The target is Immunity protein 50 of a polymorphic toxin system, from the Rhizobium/Agrobacterium group.

Target sequence: MVIDNFDDLPLAKCWEYRFVEELVVKRISPVGFLDIKMVLTKQVPASSERITVHFDQCVEFRPDRMFILSGLDLQIEPKRSAFFEEVRFRIFDRENDAFEFLCGGFIFEIANVP

Starting antibody Fv, with its heavy chain (HC) and light chain (LC) each numbered sequentially: VH: EVQLEQSGAELMKPGASVKISCKATGYTFTDSEMEWIKQRPGHSLEWIGEIDPKNGATYYNEKVKGKVTFTADASSNTAYMQLSSLTSEDSAVYYCARDYHGLAYWGQGTTLTVSS VL: DIELTQSPATLSVTPGDSVSLSCRASQSVQNYLHWYQQKSHESPRLLIKYANDLQSGIPSRFSGSGSGTDFTLSINSVETEDFGVYFCQQSGSSLVTFGGGTKLDIK

The two are predicted to dock like this:
Amino acid sequence: MVIDNFDDLPLAKCWEYRFVEELVVKRISPVGFLDIKMVLTKQVPASSERITVHFDQCVEFRPDRMFILSGLDLQIEPKRSAFFEEVRFRIFDRENDAFEFLCGGFIFEIANVP
Amino acid sequence: EVQLEQSGAELMKPGASVKISCKATGYTFTDSEMEWIKQRPGHSLEWIGEIDPKNGATYYNEKVKGKVTFTADASSNTAYMQLSSLTSEDSAVYYCARDYHGLAYWGQGTTLTVSS
Amino acid sequence: DIELTQSPATLSVTPGDSVSLSCRASQSVQNYLHWYQQKSHESPRLLIKYANDLQSGIPSRFSGSGSGTDFTLSINSVETEDFGVYFCQQSGSSLVTFGGGTKLDIK
């Protein structure tokens, strides 16, 4: 199942997936835009229940030292005052402030085992 | 501790302009949007818009477009809201508030009175 | 614009009562719904963020629930310092809007 828009975001049930198993940050342009991939699990050590989210056109990435070790509460919130027209969302951890960044869009890939 | 200190009460004539200041202390000024909110007597809160002080990007409620201008001065940690072409409808208390995962920190309010 | 409708407009209670205040959104705001208290001649005070997350320093007698379009602020055992006006606010769209408020009067 793929979720790529704000109105369908609750279908991802991202509040159930609190632990980062994988984080990939990739530079995609000379102006500093990034692609960020997170693989999130329900438990540590990793479980078979996981979701993958891809964030595109990301800027202002600010990870905290506790990002990997802490449970998180991933939030995706509209960004109204944006310098770049591509930027539409603020992404942050509500629980521990483990990270914050802005992005243009997101795609959740939900691969729960049948 | 986070504090937002607003400029004092203003008494203005119709047609004039006014600039309200909001000085921030206790956090990194450029890390959070500054929101502006209007409250007329007997009315609810009305969102005016916001400024991102990191880069000066703004977003205005359509209802106040052309009436309001936001600026921010990072060297003084101060956000400003200018209201132009004042009418009696602009008489209200104006608040600044720091957007930090909700409006957790508010200025004390600035009372604007527009009277002929 | 997303309209937030608060009910009741006024609620009179005795200290010790438990109350629930309603906020209904005209469209889904998901969990991007926040609650504020405003006392006479004071700035608003954030109570609950993201529907159910209690703000630091707010007493545990306050709680929030709901998602989508229907939200509730609950106050368990109202105290005399709780009187004032309560506002809901949404941030789940390109605009920020506030509800009309519920006045909580102490009998």

All structures and outcomes described here are computed predictions, plausible but not verified by measurement.

As far as binding the target goes, HC D31N, in CDR-H1, is predicted to be highly detrimental. The original aspartate forms a salt bridge with the target's R62. Asparagine is about the same size but has no charge, so losing that attraction is a likely cause, although the variant's structure is too uncertain to confirm it. We keep the aspartate.

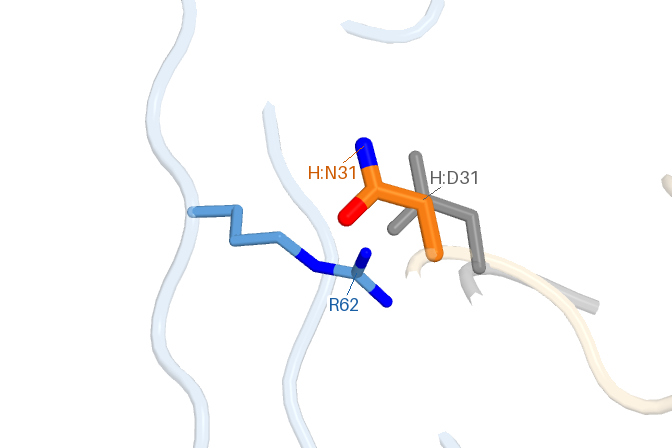
HC D31N beside the target's R62, with the old side chain in gray, the new one in orange and the target residue in blue. Here and below, any dashes link polar atoms that lie close in one sampled model; a bond that most other predictions lack is treated as absent in the text.

The HC I51R variant is set against the starting design, and its predicted binding is inferior. This CDR-H2 isoleucine has no consistent contact with the target, and the arginine cannot be placed reliably, so contacts do not explain the result. A long, charged side chain may disturb the packing that supports the loop. The mutation is dropped.

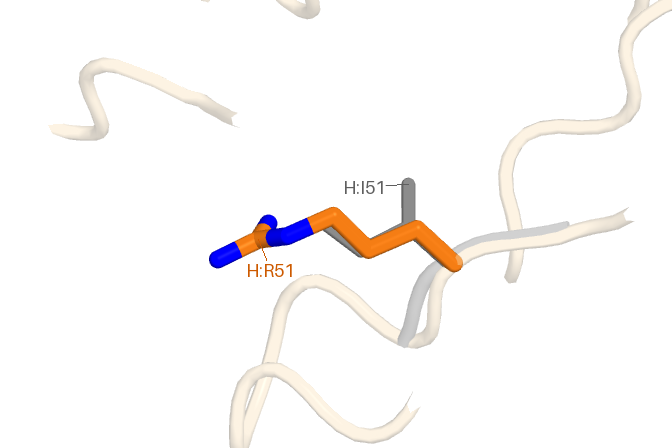
HC I51R, with no target residue near enough to be drawn.

LC S94N seems to leave predicted affinity about intact. The serine, in CDR-L3, only grazes the target's R80, and the asparagine brushes P78 and R80 just as lightly. Elsewhere, HC D52 is no longer near the like-charged target residue E60, while LC D53 loses its packing and salt bridge with the target's R94. These shifts may offset each other, and the starting design stays in place.

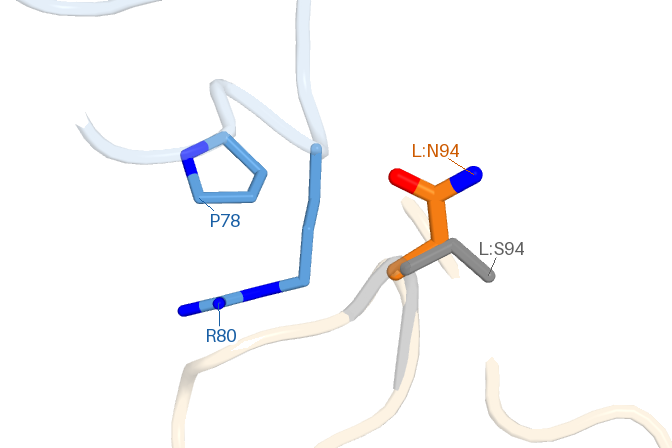
LC S94N near the target's P78 and R80.

If we introduce HC Y59L, we can expect tighter binding. The tyrosine in CDR-H2 rests against the target's R80, whereas leucine touches both R80 and A82. A compact, branched hydrocarbon probably fits well between the arginine's carbon stem and the alanine's methyl group. The gain comes even though LC D53 loses its salt bridge to the target's R94, and this variant becomes the best design so far.

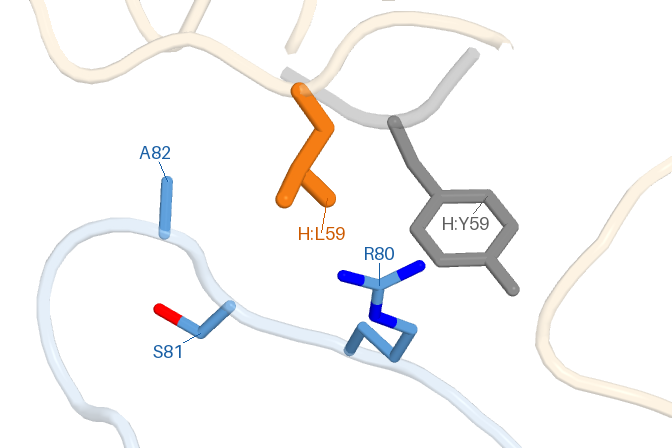
HC Y59L alongside the target's R80, S81 and A82.

For predicted binding, LC S91R is very harmful. This CDR-L3 serine sits against the target's E77 and forms a hydrogen bond with it. An arginine facing a glutamate looks attractive on paper, but no dependable arrangement emerges for it. There may simply be too little room for such a long side chain, and the serine stays.

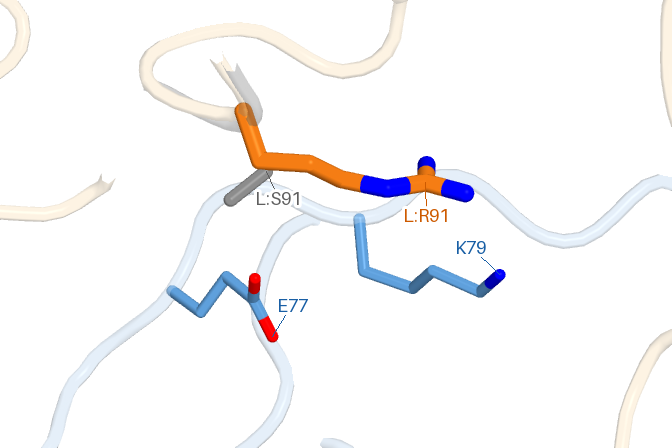
LC S91R with the target's E77 and K79.

Compared with the best design so far, the LC Y50R variant shows far inferior modelled binding. The CDR-L2 tyrosine lies against the target's F92 and R94, and also makes a backbone hydrogen bond to R94. Where the arginine would settle is unclear. It removes an aromatic ring and brings a positive charge to a site beside the target's own arginine, and either could be costly. It is not kept.

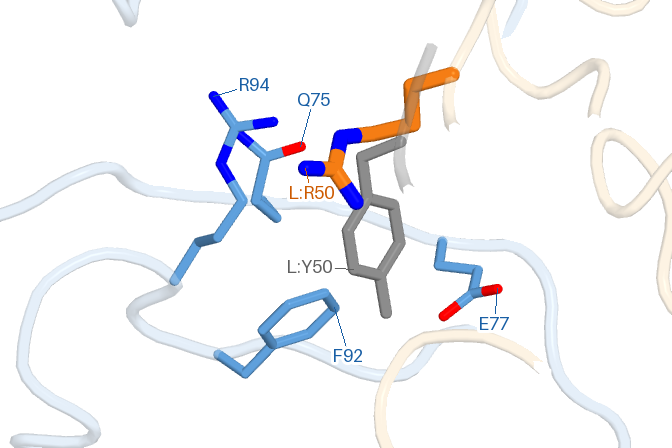
LC Y50R among the target's Q75, E77, F92 and R94.

LC S91T appears to enhance predicted affinity. Threonine preserves the serine's hydrogen bond to the target's E77, though it no longer packs against that residue. No new contact accounts for the improvement. One possibility is that the extra methyl group restricts the side chain's motion and holds the hydroxyl in a useful orientation. The mutation joins HC Y59L in the best design so far.

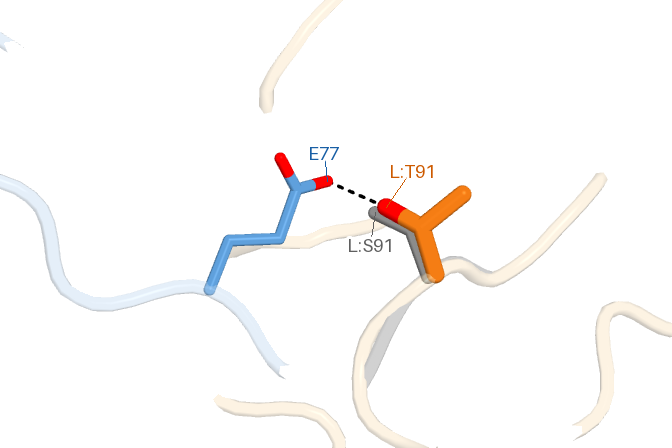
LC S91T next to the target's E77.

With HC H101R, in CDR-H3, we see computed binding hold roughly steady. The histidine forms a hydrogen bond with the target's R90. Arginine reaches further across the target, lying against F92, hydrogen bonding to the backbone of D93 and forming salt bridges with D97 and E100. It also puts its positive charge close to the target's R90. That repulsion, along with the cost of immobilizing a flexible side chain, may cancel the gains, and we keep the histidine.

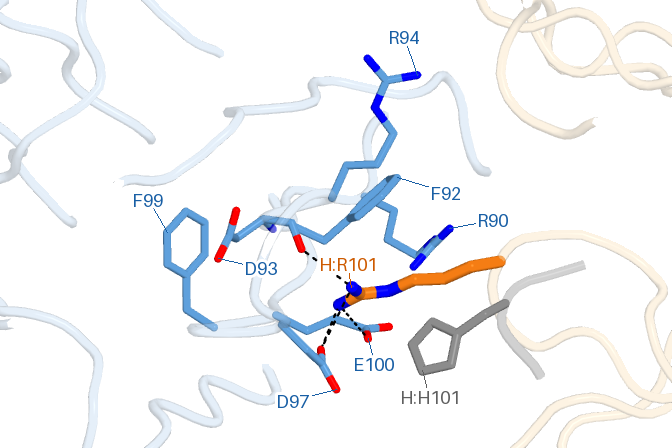
HC H101R with nearby target residues, including R90, F92, D93, D97 and E100.

Where binding is concerned, LC Y50W is predicted to be detrimental. Tryptophan retains the packing against the target's F92 and R94 and the backbone hydrogen bond to R94. However, the tyrosine in the current design also touches the target's E77 and hydrogen bonds to its R90. Both interactions disappear, as does a hydrogen bond from LC N52 to the target's R94. An aromatic ring alone is apparently not enough here, and the tyrosine remains.

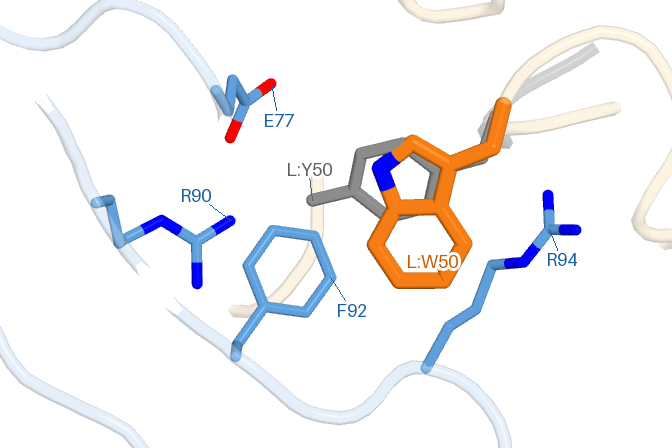
LC Y50W among the target's E77, R90, F92 and R94.

The LC T91K variant is set against the best design so far, and its predicted binding is much poorer. Lysine trades the threonine's hydrogen bond with the target's E77 for packing and a salt bridge to the same residue. Meanwhile, HC D99 loses its salt bridge with the target's K79. HC H101 gains contact with the target's F92, and HC K54 is no longer close to the target's R62, but these apparently do not compensate. A long, positive side chain may crowd the site and upset neighboring charge pairs, so threonine is retained.

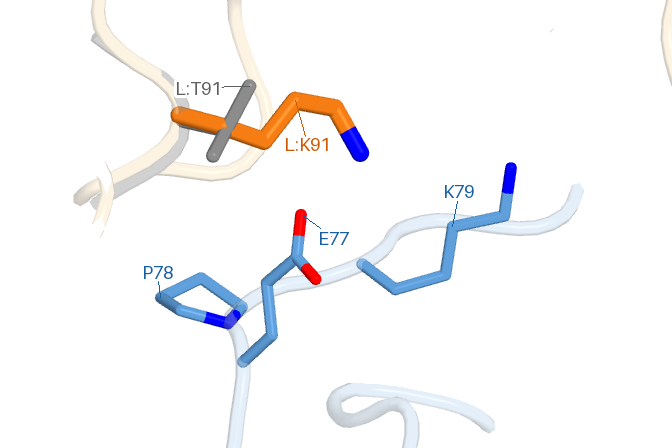
LC T91K beside the target's E77, P78 and K79.

HC N55G seems to diminish modelled affinity. The asparagine in CDR-H2 leans on the target's F83, while glycine, having no side chain, makes no lasting contact. The lost packing is the simplest explanation, and a more flexible loop could add to the cost. The asparagine stays.

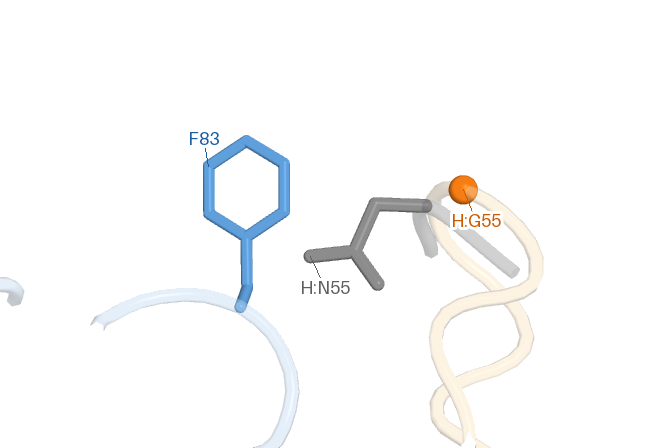
HC N55G next to the target's F83.

If we introduce LC D53Y, the prediction is much looser binding. In the best design so far, this CDR-L2 aspartate only skims the target's R94, whereas tyrosine packs against it. The added contact does not explain the decline. The aspartate formed a salt bridge with that arginine in the starting design, so its negative charge may be useful even at a distance. We leave it unchanged.

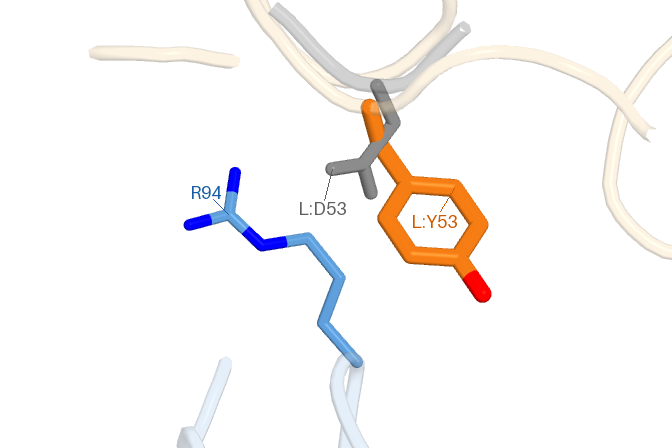
LC D53Y beside the target's R94.

As far as predicted binding goes, the neighboring mutation LC N52D is about neutral. The asparagine's hydrogen bond to the target's R94 becomes a salt bridge. With LC D53 already next door, another negative charge may add little, and a charged group costs more to pull away from water. The mutation is not carried forward.

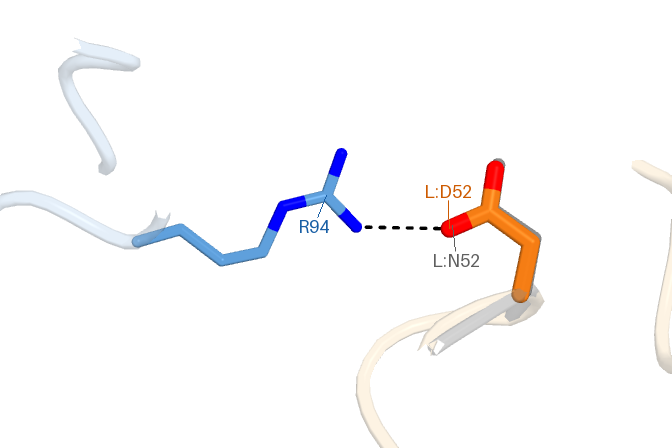
LC N52D beside the target's R94.

Against the best design so far, the LC Y32F variant has superior computed binding. The CDR-L1 tyrosine lies across the target's F6, Q75, I76 and E77, and hydrogen bonds to the backbone of I76. Phenylalanine gives up that bond, but keeps the packing and extends it to the target's P78. Elsewhere, HC K54 is no longer near the like-charged R62 of the target. The ring may sit more comfortably without a hydroxyl to accommodate. This mutation is carried forward with HC Y59L and LC S91T.

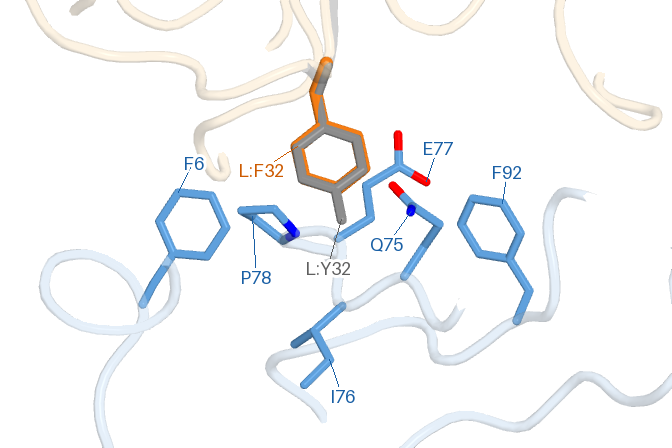
LC Y32F with the target's F6, Q75, I76, E77, P78 and F92.

HC L59Q appears to reduce predicted affinity. Glutamine still rests on the target's R80 and adds a hydrogen bond to its backbone, but it loses the leucine's contact with the target's A82. Further away, HC H101 gains a hydrogen bond to the target's R90, and HC D99 loses its salt bridge to the target's K79. Both tyrosine and glutamine miss the alanine, which suggests that this small nonpolar contact matters. Leucine keeps its place.

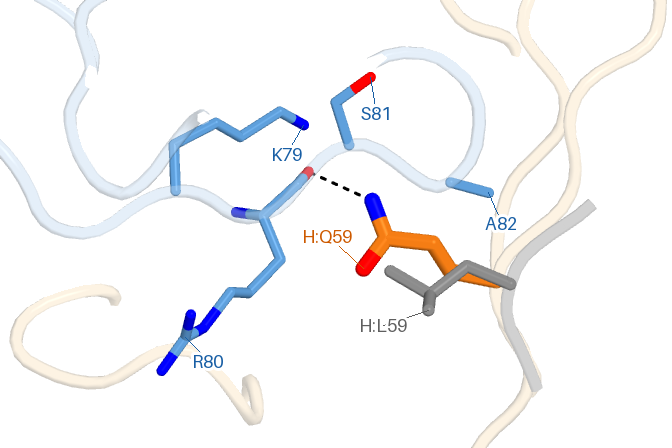
HC L59Q alongside the target's K79, R80, S81 and A82.

With LC T91N, we can expect far weaker binding. Asparagine hydrogen bonds to the target's E77 just as threonine does, and HC H101 gains a hydrogen bond to the target's R90, so the contacts offer no clear cause. Taken with the arginine and lysine variants, the result suggests a tight site that suits a small, hydroxyl-bearing side chain. Threonine stays.

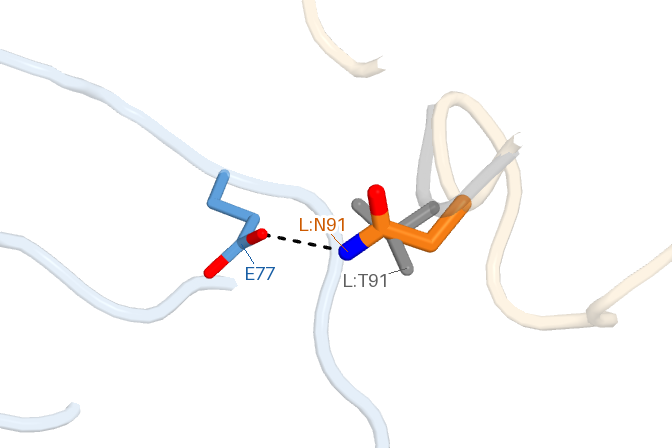
LC T91N next to the target's E77.

HC H101R, now tried in a design carrying LC Y32F, is again roughly neutral for predicted binding. Here the histidine makes only glancing contact with the target's E100, and arginine packs against the target's D97 and forms a salt bridge with it. Its contacts differ from those in the earlier variant, hinting at a mobile side chain whose charge pairs bring little net benefit. We keep the histidine.

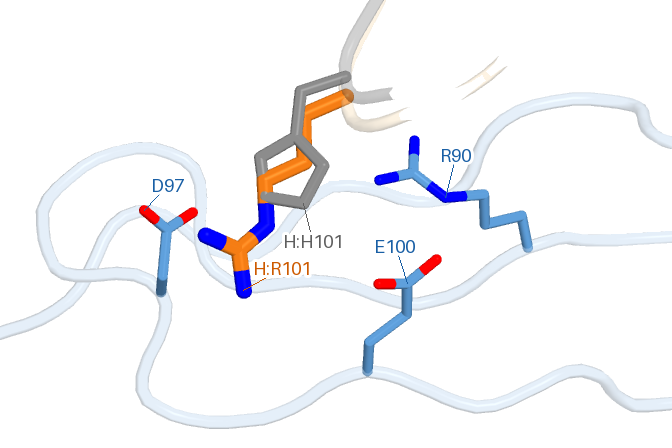
HC H101R near the target's R90, D97 and E100.

The LC Q30Y variant is compared with the best design so far, and its modelled binding is far inferior. Both side chains at this CDR-L1 position pack against the target's F6 and P10, but only glutamine forms a hydrogen bond to the backbone of F6. That bond probably helps anchor the loop, and the bulkier ring finds no new partner in exchange. The mutation is discarded.

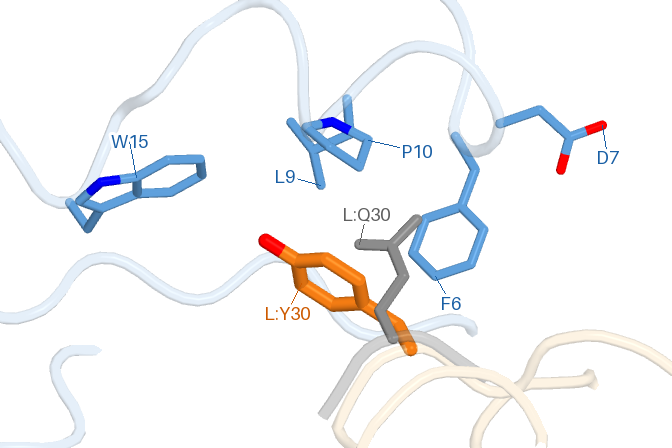
LC Q30Y with the target's F6, D7, L9, P10 and W15.

The best design overall carries HC Y59L, LC Y32F and LC S91T. It is predicted to bind far better than the starting antibody, with moderate confidence in the modelled interface.

Final design: VH: EVQLEQSGAELMKPGASVKISCKATGYTFTDSEMEWIKQRPGHSLEWIGEIDPKNGATLYNEKVKGKVTFTADASSNTAYMQLSSLTSEDSAVYYCARDYHGLAYWGQGTTLTVSS VL: DIELTQSPATLSVTPGDSVSLSCRASQSVQNFLHWYQQKSHESPRLLIKYANDLQSGIPSRFSGSGSGTDFTLSINSVETEDFGVYFCQQTGSSLVTFGGGTKLDIK

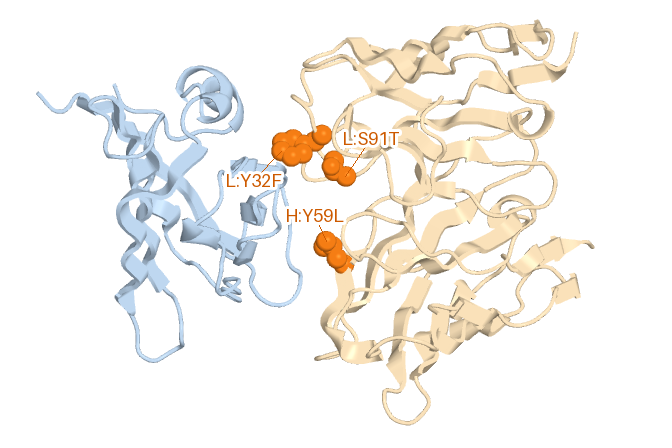
The whole final complex, with the target in pale blue, the binder in pale orange and the side chains that differ from the start shown as orange spheres.

So what does this target want from a binder? On the light chain, the predictions favor a close fit with a few well-placed hydrogen bonds. Phenylalanine at LC 32 covers the target's F6 and the stretch from Q75 to P78. Beside it, glutamine at LC 30 bonds to the backbone of the target's F6, and LC N31, which was not varied, bonds to the target's Q75. LC 91 does best with a small hydroxyl-bearing residue, preferably threonine, facing the target's E77. At LC 50, tyrosine combines packing against the target's F92 and R94 with a hydrogen bond to its R90. The target's R94 is also met by aspartate at LC 53 and by either asparagine or aspartate at LC 52.

On the heavy chain, the predictions favor compact side chains against the target's R80, A82 and F83, supplied by HC L59, A57 and N55. The acidic residues HC E33, E50 and D99 form salt bridges with the target's K79, although no variant tests them directly. Aspartate at HC 31 and isoleucine at HC 51 are worth keeping too, even though neither is among the final design's main contacts. HC 101 and LC 94 tolerate the replacements tried, without a clear benefit.

The predictions argue against anything larger than threonine at LC 91, arginine or tryptophan at LC 50, tyrosine at LC 30 or LC 53, glycine at HC 55 and glutamine at HC 59. They also give little reason to chase extra salt bridges, since none of the mutations that add one improves the design. What they favor is modest, uncharged substitutions that refine the fit where the antibody already touches the target.